Side-chain changes in a minibinder against a bacterial muconolactone isomerase domain-containing protein

Target sequence: MKYLVIGNEGPGFFSSDEAIEIIENVVLPAFEELEELETEGSLVGGVPVGERSLAFIIEADSHDDVDRTLRSLPMWGAMEWEVTPLQDFELRTQQEREILKDLKKKS

Starting binder, 79 residues: MDIELKKKQRKLLVKAYIESTKEFREWKKKTGGKDREKKDKFFKILDKEKYVLDNWLELTDEEIKKYKEIVKNIKKLNN

A model of the two together, with the target as the first chain:
């Protein structure tokens, strides 16, 4: 099943020293893990240009598996997350065809 | 409100979060991260740290004292 994941940055930094520590110990390690997921083929996406955010689609068996994957990321606690399950286009096409059939029978 | 005290408290909370992230990543590297029950214990600590960082300005001194133990608890999980 596919899930659309949007991650937005939470509270910002107060000082250059904090920024260095967060980038070195949280942000860069998190991108390393995201690159690994991308290389494995389970994640497709990136960073919206000019933003400190994430936008990707992940393949998982359930929303619980998505949640556990996100919580494993080093920067999970520094972000706000939105997860939206995606329906396959083929299934939606079938549903719209059934609606069309029903509408044509009433006319 | 004493904003300088609040900024100092936030600095300690950020440091605790960084230490917790390091401990969790170290544990994943050492063990492969396969122990679901221990992973859930890490998650509980990290969830509390996220809440504290999201609400740092509004925390009471008692709440901040409670969360200062977070680094100690997460290091126990890494043994």
């Amino acid at each position: 099943m596919k899930y659309l994941v949007i991650g937005n940055e939470g509270p910002g930094f107060f000082s250059s020293d904090e920024a260095i520590e967060i980038i070195e110990n949280v942000v860069l390690p998190a991108f390393e893990e995201l690159e690994e997921l991308e290389t494995e083929g389970s994640l497709v996406g990136g960073v919206p240009v000019g933003e400190r955010s994430l936008a990707f689609i992940i393949e998982a068996d359930s929303h619980d598996d998505v949640d556990r994957t996100l919580r494993s990321l080093p920067m999970w606690g520094a972000m706000e997350w939105e997860v939206t399950p995606l329906q396959d286009f083929e299934l939606r096409t079938q549903q719209e065809r059934e609606i069309l059939k029903d509408l044509k029978k009433k006319s | 409100m004493d904003i300088e005290l609040k900024k100092k408290q936030r600095k300690l909370l950020v440091k605790a979060y960084i230490e917790s992230t390091k401990e969790f990543r170290e544990w994943k590297k050492k063990t492969g991260g396969k122990d679901r029950e221990k992973k859930d214990k890490f998650f509980k600590i990290l969830d509390k740290e996220k809440y504290v960082l999201d609400n740092w300005l509004e925390l009471t001194d008692e709440e901040i004292k409670k969360y200062k133990e977070i680094v100690k608890n997460i290091k126990k999980l890494n043994n």

The binder meets the target with two helices. Helix 1 runs from the target's loop residues Gly12, Phe14 and Glu18, along the helical stretch from Glu21 to Glu33, and also reaches Ser72, Pro74, Gly77 and Ala78. Helix 2 faces the target's Arg68 and Arg71, then Trp76, Gly77 and the strand residue Met79. All structures and effects on binding are computed, with a model scoring each interface, and none is measured. Changes always refer to binder positions.

Mutant 1. L46F+D54F has a positive predicted effect relative to the starting design. On binder helix 2, Leu46 only grazes the target's Trp76, whereas Phe46 packs against it. Asp54 has no stable partner, but Phe54 lies against the target's Gly10, Pro11, Ala78, Met79 and Glu80. Binder Lys22 also gains a hydrogen bond to target Asn25. The rings probably help by burying nonpolar surface, although this pair does not separate their contributions. The mutant becomes the running best.

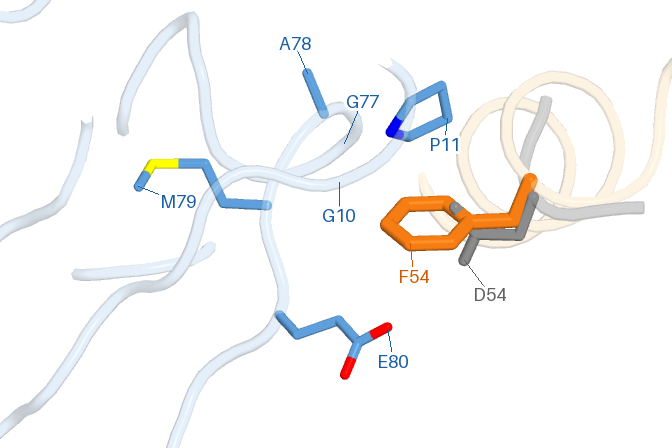
D54F beside target Gly10, Pro11 and Ala78 to Glu80, with the old side chain gray, the new one orange and the target's residues blue. Only one of the repeated predictions is pictured each time, with dashes for its possible hydrogen bonds; the text follows the consensus of the predictions, so the two can differ.

Mutant 2. With Y17E+K22R, the modelled interaction gets much weaker, and no reliable pose emerges. In the running best, Tyr17 on helix 1 rests on the target's Ile22, Val26 and Ala78 and hydrogen-bonds to the Pro74 backbone, while binder Lys22 engages target Asn25. A charged glutamate seems poorly suited to the nonpolar surroundings of Tyr17, but the bulkier arginine may also contribute. Neither change is kept.

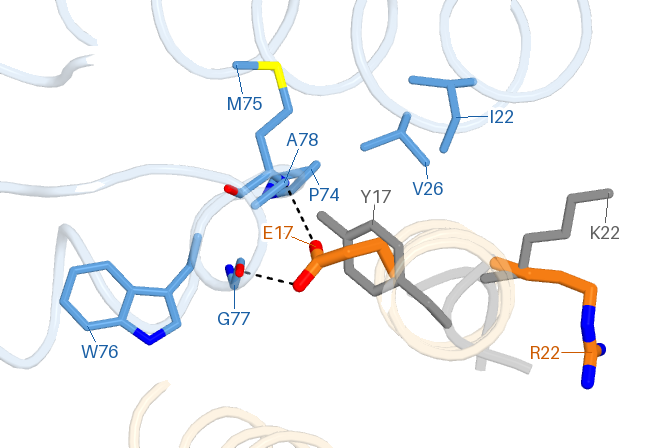
Y17E and K22R, with target Ile22, Val26 and Pro74 to Ala78.

Mutant 3. K39E+F54D scores about level with the running best. Lys39 on helix 2 only brushes the target's Arg68 and Ser72, while Glu39 forms a salt bridge with Arg68. Restoring Asp54 removes the ring's packing and puts a negative charge near target Glu80. Elsewhere, binder Tyr17 gains a hydrogen bond to the target's Ala78 backbone, and binder Lys28 loses one to the Ser72 backbone. Gains and losses may cancel, and the running best stays.

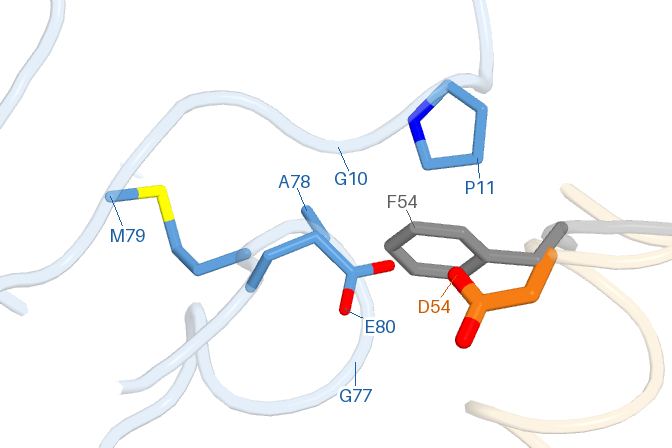
F54D, with target Gly10, Pro11 and Gly77 to Glu80.

Mutant 4. K28R is expected to hurt binding. Both lysine and arginine at this helix 1 position form a salt bridge with target Glu33 and a hydrogen bond to the backbone of target Ser72. The contacts therefore do not explain the decline. Lys28 is retained.

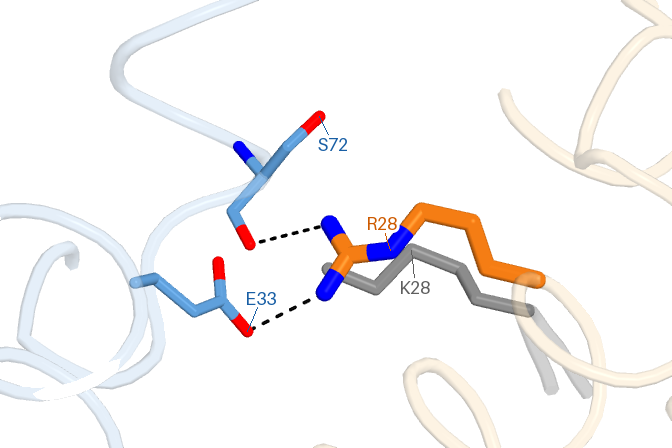
K28R, with target Glu33 and Ser72.

Mutant 5. R10E+I18L is far inferior by the score, and the model cannot place it with confidence. Binder Arg10 normally hydrogen-bonds to the target's Gly12 backbone, lies against Phe14 and pairs with Glu18. Further along helix 1, Ile18 packs against the target's Glu21, Ile22 and Asn25. Reversing the charge at position 10 would turn an attraction into a repulsion, a plausible cause that this pair does not isolate. The mutant is discarded.

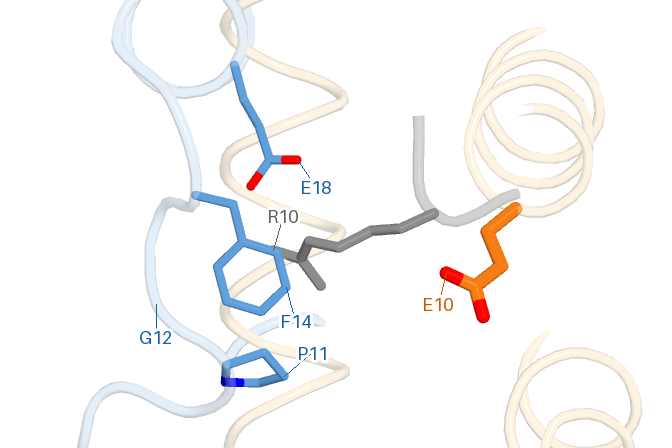
R10E laid onto the earlier design's pose, with target Pro11, Gly12, Phe14 and Glu18.

Mutant 6. For R36L+K50Y, the predicted effect is strongly negative, and the binding mode becomes uncertain. Both positions are on helix 2. Arg36 sits against the target's like-charged Arg68, while Lys50 lies along the target's Trp76 and Gly77 and hydrogen-bonds to the Met79 backbone. A rigid ring may fit badly where the slender lysine reaches that backbone, outweighing any relief of repulsion at position 36. Both original residues remain.

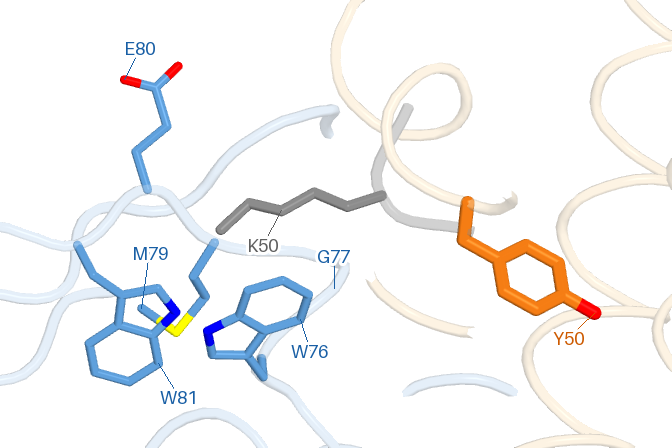
K50Y laid onto the earlier design's pose, with target Trp76, Gly77 and Met79 to Trp81.

Mutant 7. R25E+F43E is expected to hurt badly and yields no dependable pose. Arg25 on helix 1 touches the target's Pro29 and forms salt bridges with Glu32 and Glu33. Phe43 on helix 2 packs against the target's Arg68 and Arg71, with a backbone hydrogen bond involving the latter. The mutant brings an acid to an acidic patch and also removes a ring that covers the arginines, so either change could be responsible. Neither is carried forward.

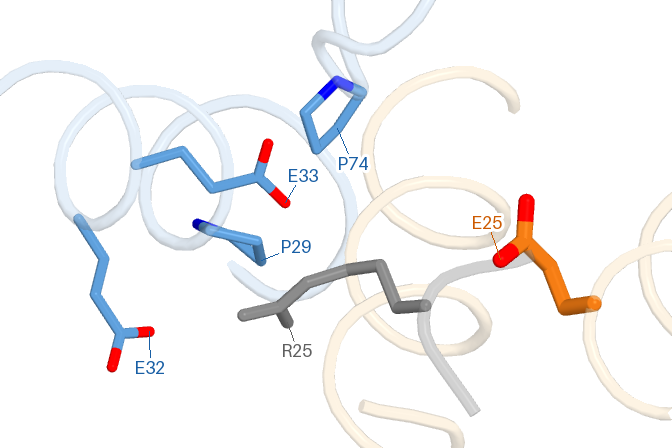
R25E laid onto the earlier design's pose, with target Pro29, Glu32, Glu33 and Pro74.

Mutant 8. The modelled interaction gets weaker with F46Y+D47T, whose placement is also unreliable. In the running best, these helix 2 neighbours supply packing against target Trp76 and a salt bridge with target Arg71, respectively. Threonine cannot supply the negative charge, and tyrosine adds a hydroxyl that may lack a partner. Their separate effects are unknown, and the running best is unchanged.

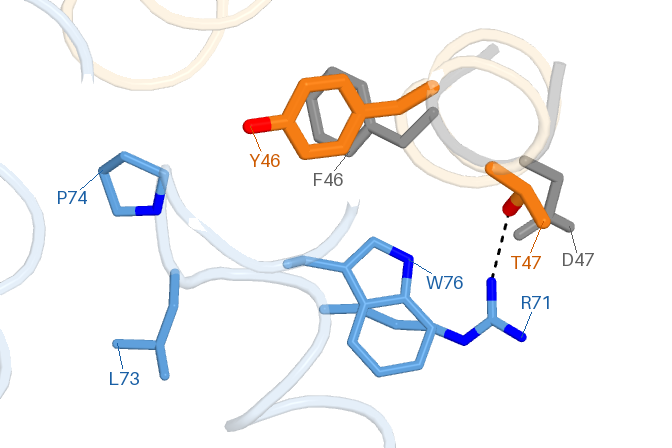
D47T and F46Y, with target Arg71, Leu73, Pro74 and Trp76.

Mutant 9. R36K makes essentially no difference to the score. Lysine packs against target Arg68 as arginine does, but without the close approach of like charges. That repulsion appears to cost little, or its relief is offset elsewhere. Arg36 stays.

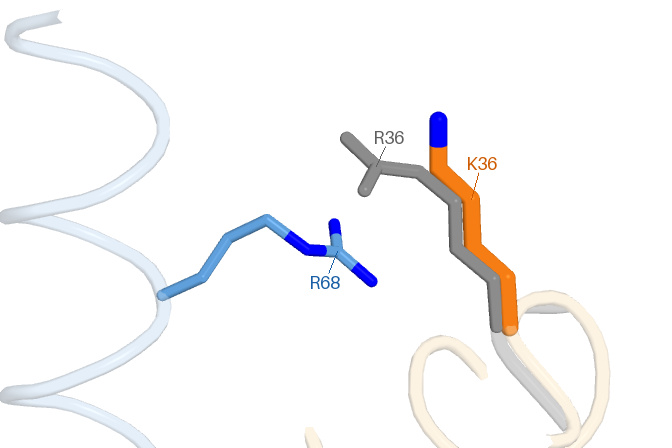
R36K, with target Arg68.

Mutant 10. R25M+K50Y has a large negative predicted effect, leaving the pose unresolved. Methionine cannot form the salt bridges of binder Arg25 with the target's Glu32 and Glu33, and tyrosine again displaces the lysine that reaches the target's Met79 backbone. K50Y is shared with mutant 6, which makes it the likelier cause, although it is not tested alone. The pair is dropped.

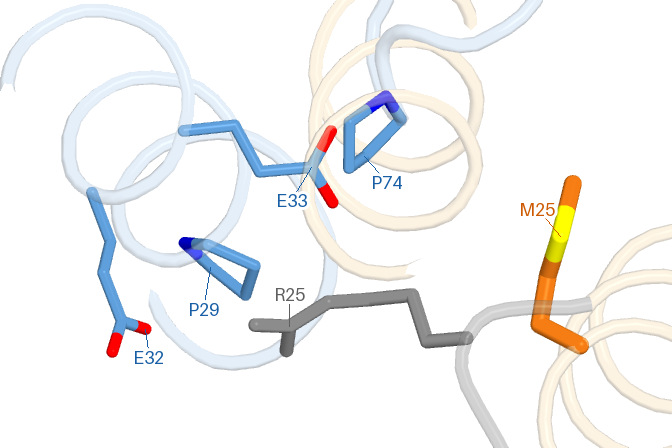
R25M laid onto the earlier design's pose, with target Pro29, Glu32, Glu33 and Pro74.

Mutant 11. W56V is far inferior to the running best by the score, with no convincing placement. Trp56 on helix 2 packs against Phe14 in the target's loop. Valine is also nonpolar, but is probably too short to replace the broad indole surface, which may support the binder's own fold as well. Trp56 is retained.

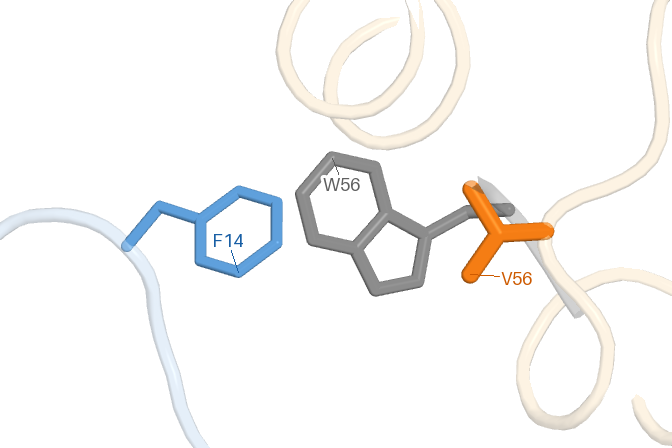
W56V, with target Phe14.

Mutant 12. Under K22H+W56M, the modelled interaction weakens sharply and the pose is again in doubt. Histidine may not reach target Asn25 as binder Lys22 does, and methionine offers no ring to target Phe14. Together with W56V, this is consistent with a need for a large aromatic residue at position 56, though K22H could share the blame. The running best stands.

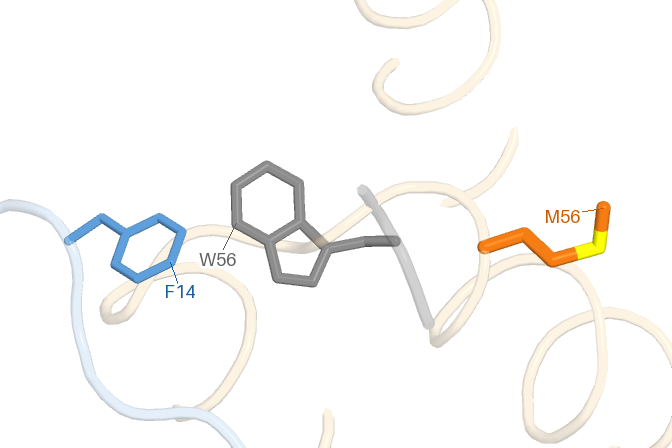
W56M laid onto the earlier design's pose, with target Phe14.

Mutant 13. I18L alone has a negative predicted effect. Leucine keeps the packing against the target's Glu21 and Ile22 but loses Asn25, and binder Lys22 loses both its packing and its hydrogen bond there. The branching of isoleucine seems to suit this part of the target's helix better, and Ile18 stays. The milder decline than in mutant 5 suggests that R10E adds damage of its own.

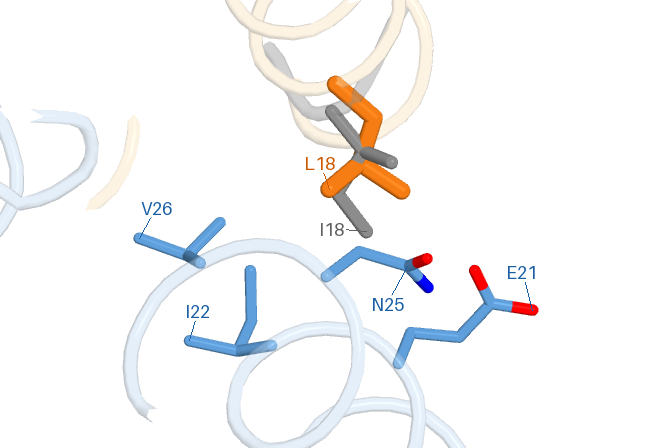
I18L, with target Glu21, Ile22, Asn25 and Val26.

Mutant 14. Y17F is expected to hurt severely, and the model finds no trustworthy pose. Phenylalanine keeps a ring for the target's Ile22, Val26 and Ala78 and lacks only the hydroxyl. The hydrogen bond from binder Tyr17 to the target's Pro74 backbone therefore probably helps fix the binder in place. Neither replacement tried here preserves both ring and hydroxyl, and tyrosine is kept.

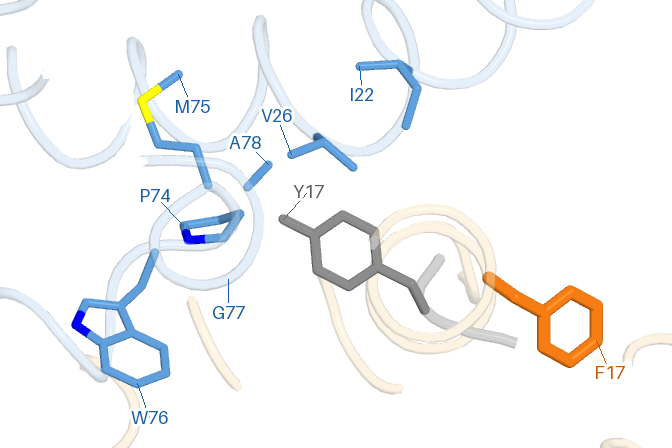
Y17F laid onto the earlier design's pose, with target Ile22, Val26 and Pro74 to Ala78.

Mutant 15. By the score, R10N+F24H is greatly inferior, and its position on the target is uncertain. Asparagine lacks the length and charge with which binder Arg10 reaches the target's Gly12, Phe14 and Glu18. Histidine is smaller and more polar than Phe24, which rests on target Ser72 from helix 1. The result fits a need for Arg10, but both of its replacements come with a second change. The mutant is set aside.

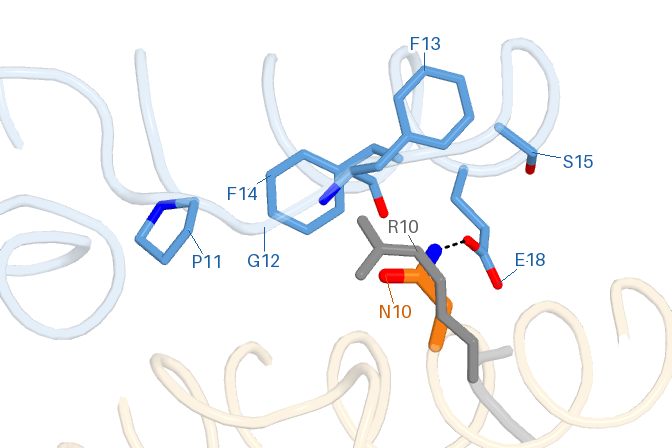
R10N, with target Pro11 to Ser15 and Glu18.

Mutant 16. K39E on its own makes the modelled interaction stronger. A lysine that scarcely contacts the target's Arg68 and Ser72 becomes a glutamate that pairs with Arg68, joining binder Asp40 at this basic patch. Charge complementarity is the likely reason. Mutant 3 differs only by having Asp54 and shows no gain, which supports a separate benefit from Phe54. K39E enters the running best.

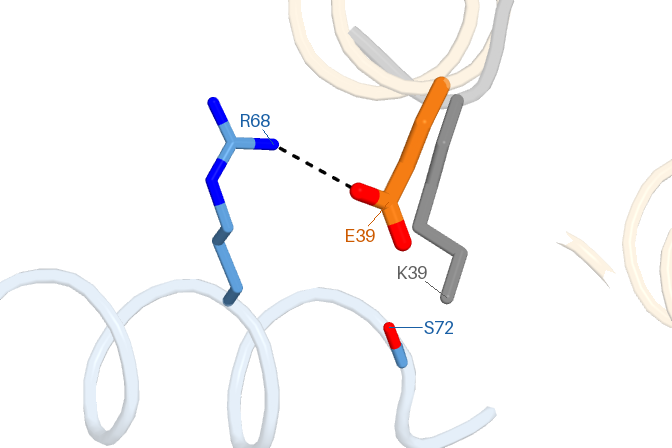
K39E, with target Arg68 and Ser72.

Mutant 17. The predicted effect of V14H+K50Q is negative. On helix 1, His14 keeps valine's packing against the target's Glu18 and Ile22 and adds a hydrogen bond to Glu18. Gln50 preserves lysine's packing and its bond to the target's Met79 backbone, but loses one that the running best makes to the Trp76 backbone. Binder Arg36 gains a salt bridge with target Asp65, while the backbone hydrogen bond between binder Phe43 and target Arg71 disappears. The lost bonds may outweigh the new ones, and neither change is adopted.

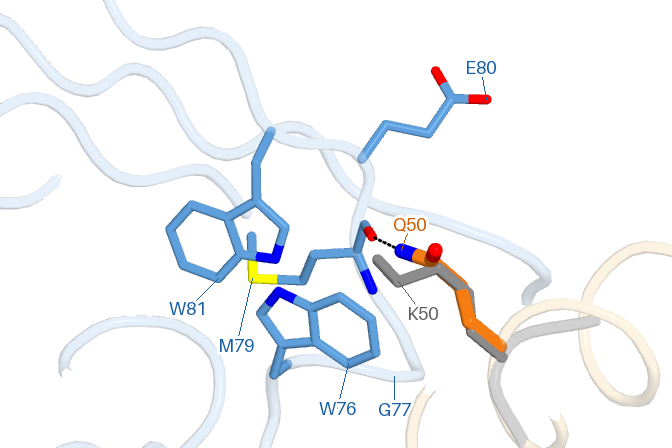
K50Q, with target Trp76, Gly77 and Met79 to Trp81.

Mutant 18. With K7L, the modelled interaction becomes far weaker and no pose is well supported. Lys7 on helix 1 has no persistent contact with the target, so the contacts offer no explanation. An effect on the binder's surface charge or helix arrangement is possible. Lys7 is kept.

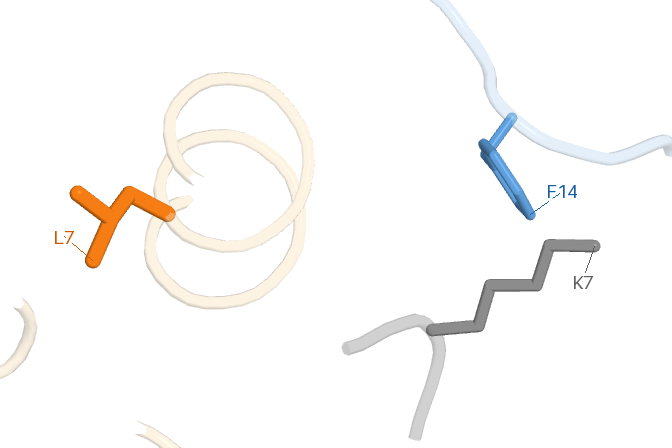
K7L laid onto the earlier design's pose, with target Phe14.

Mutant 19. R25A+L53A is superior by the score. Ala25 gives up arginine's contacts with the target's Pro29, Glu32 and Glu33. On helix 2, Leu53 only skims the target's Pro11 and Gly77, whereas Ala53 packs against Phe13. Binder Arg10 shifts from the target's Gly12 and Phe14 to pack against Phe13 and hydrogen-bond to its backbone and to Ser15, while binder Val14 leaves target Ile22. The smaller residue at 53 may make room for Phe13, although neither change is isolated. The Arg25 salt bridges are dispensable here, which suggests that their loss alone does not explain mutants 7 and 10. Both changes are kept.

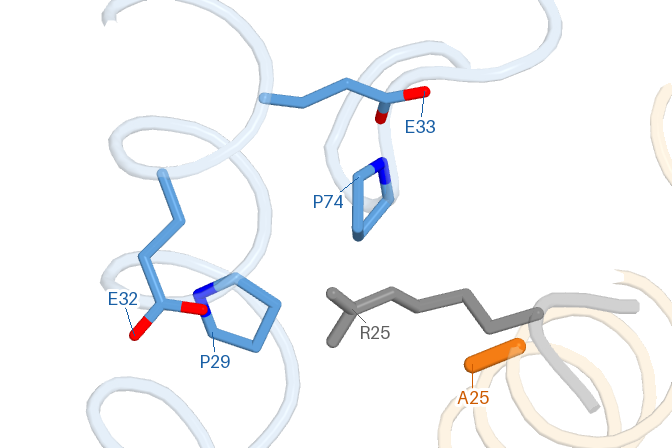
R25A, with target Pro29, Glu32, Glu33 and Pro74.

The best design overall is mutant 19, which carries R25A+K39E+L46F+L53A+D54F. It is far superior to the starting design by the score, and its interface is predicted with confidence.

Final binder: MDIELKKKQRKLLVKAYIESTKEFAEWKKKTGGKDREKEDKFFKIFDKEKYVAFNWLELTDEEIKKYKEIVKNIKKLNN

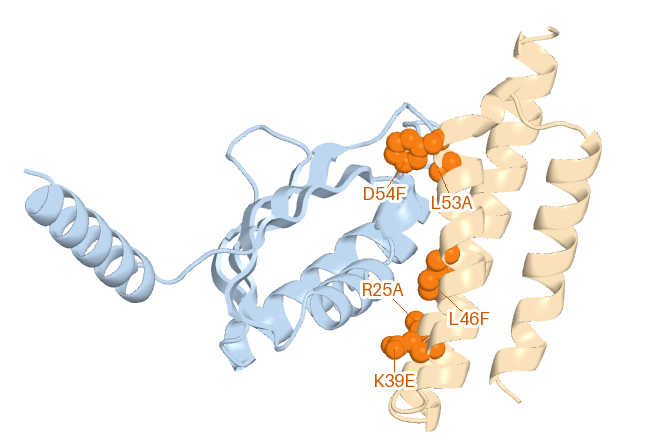
The final complex, with the target pale blue, the binder pale orange and the side chains that differ from the start as orange spheres.

The predictions favor a binder that covers the target's nonpolar surface with rings and hydrogen-bonds to its exposed backbone. The clearest preferences are tyrosine at binder position 17, with its hydroxyl available to target Pro74, and tryptophan at 56, against the target's Phe13–Phe14 loop. Phenylalanine suits position 54, over target Pro11 and Ala78 to Glu80. The favored design also has Phe46 on target Trp76 and a small residue at 53, where target Phe13 is surrounded by binder Leu13, Val14, Tyr17, Val52, Ala53 and Trp56, though the changes at 46 and 53 succeed only within pairs.

Around this core, the predictions favor complementary charges. Binder Glu39, Asp40 and Asp47 meet the target's Arg68 and Arg71, with binder Phe43 packed alongside. Binder Arg10 meets the target's Asp17 and Glu18, and binder Lys50 reaches the Trp76 and Met79 backbone, although the evidence for both comes from paired changes. Isoleucine is preferred to leucine at 18 and lysine to arginine at 28, while 36 accepts either basic residue and 25 can be alanine.

The changes to avoid, by these predictions, are removing the Tyr17 hydroxyl, shrinking Trp56 and replacing Lys7 with leucine, and probably also an acid at 10 or a bulky ring at 50.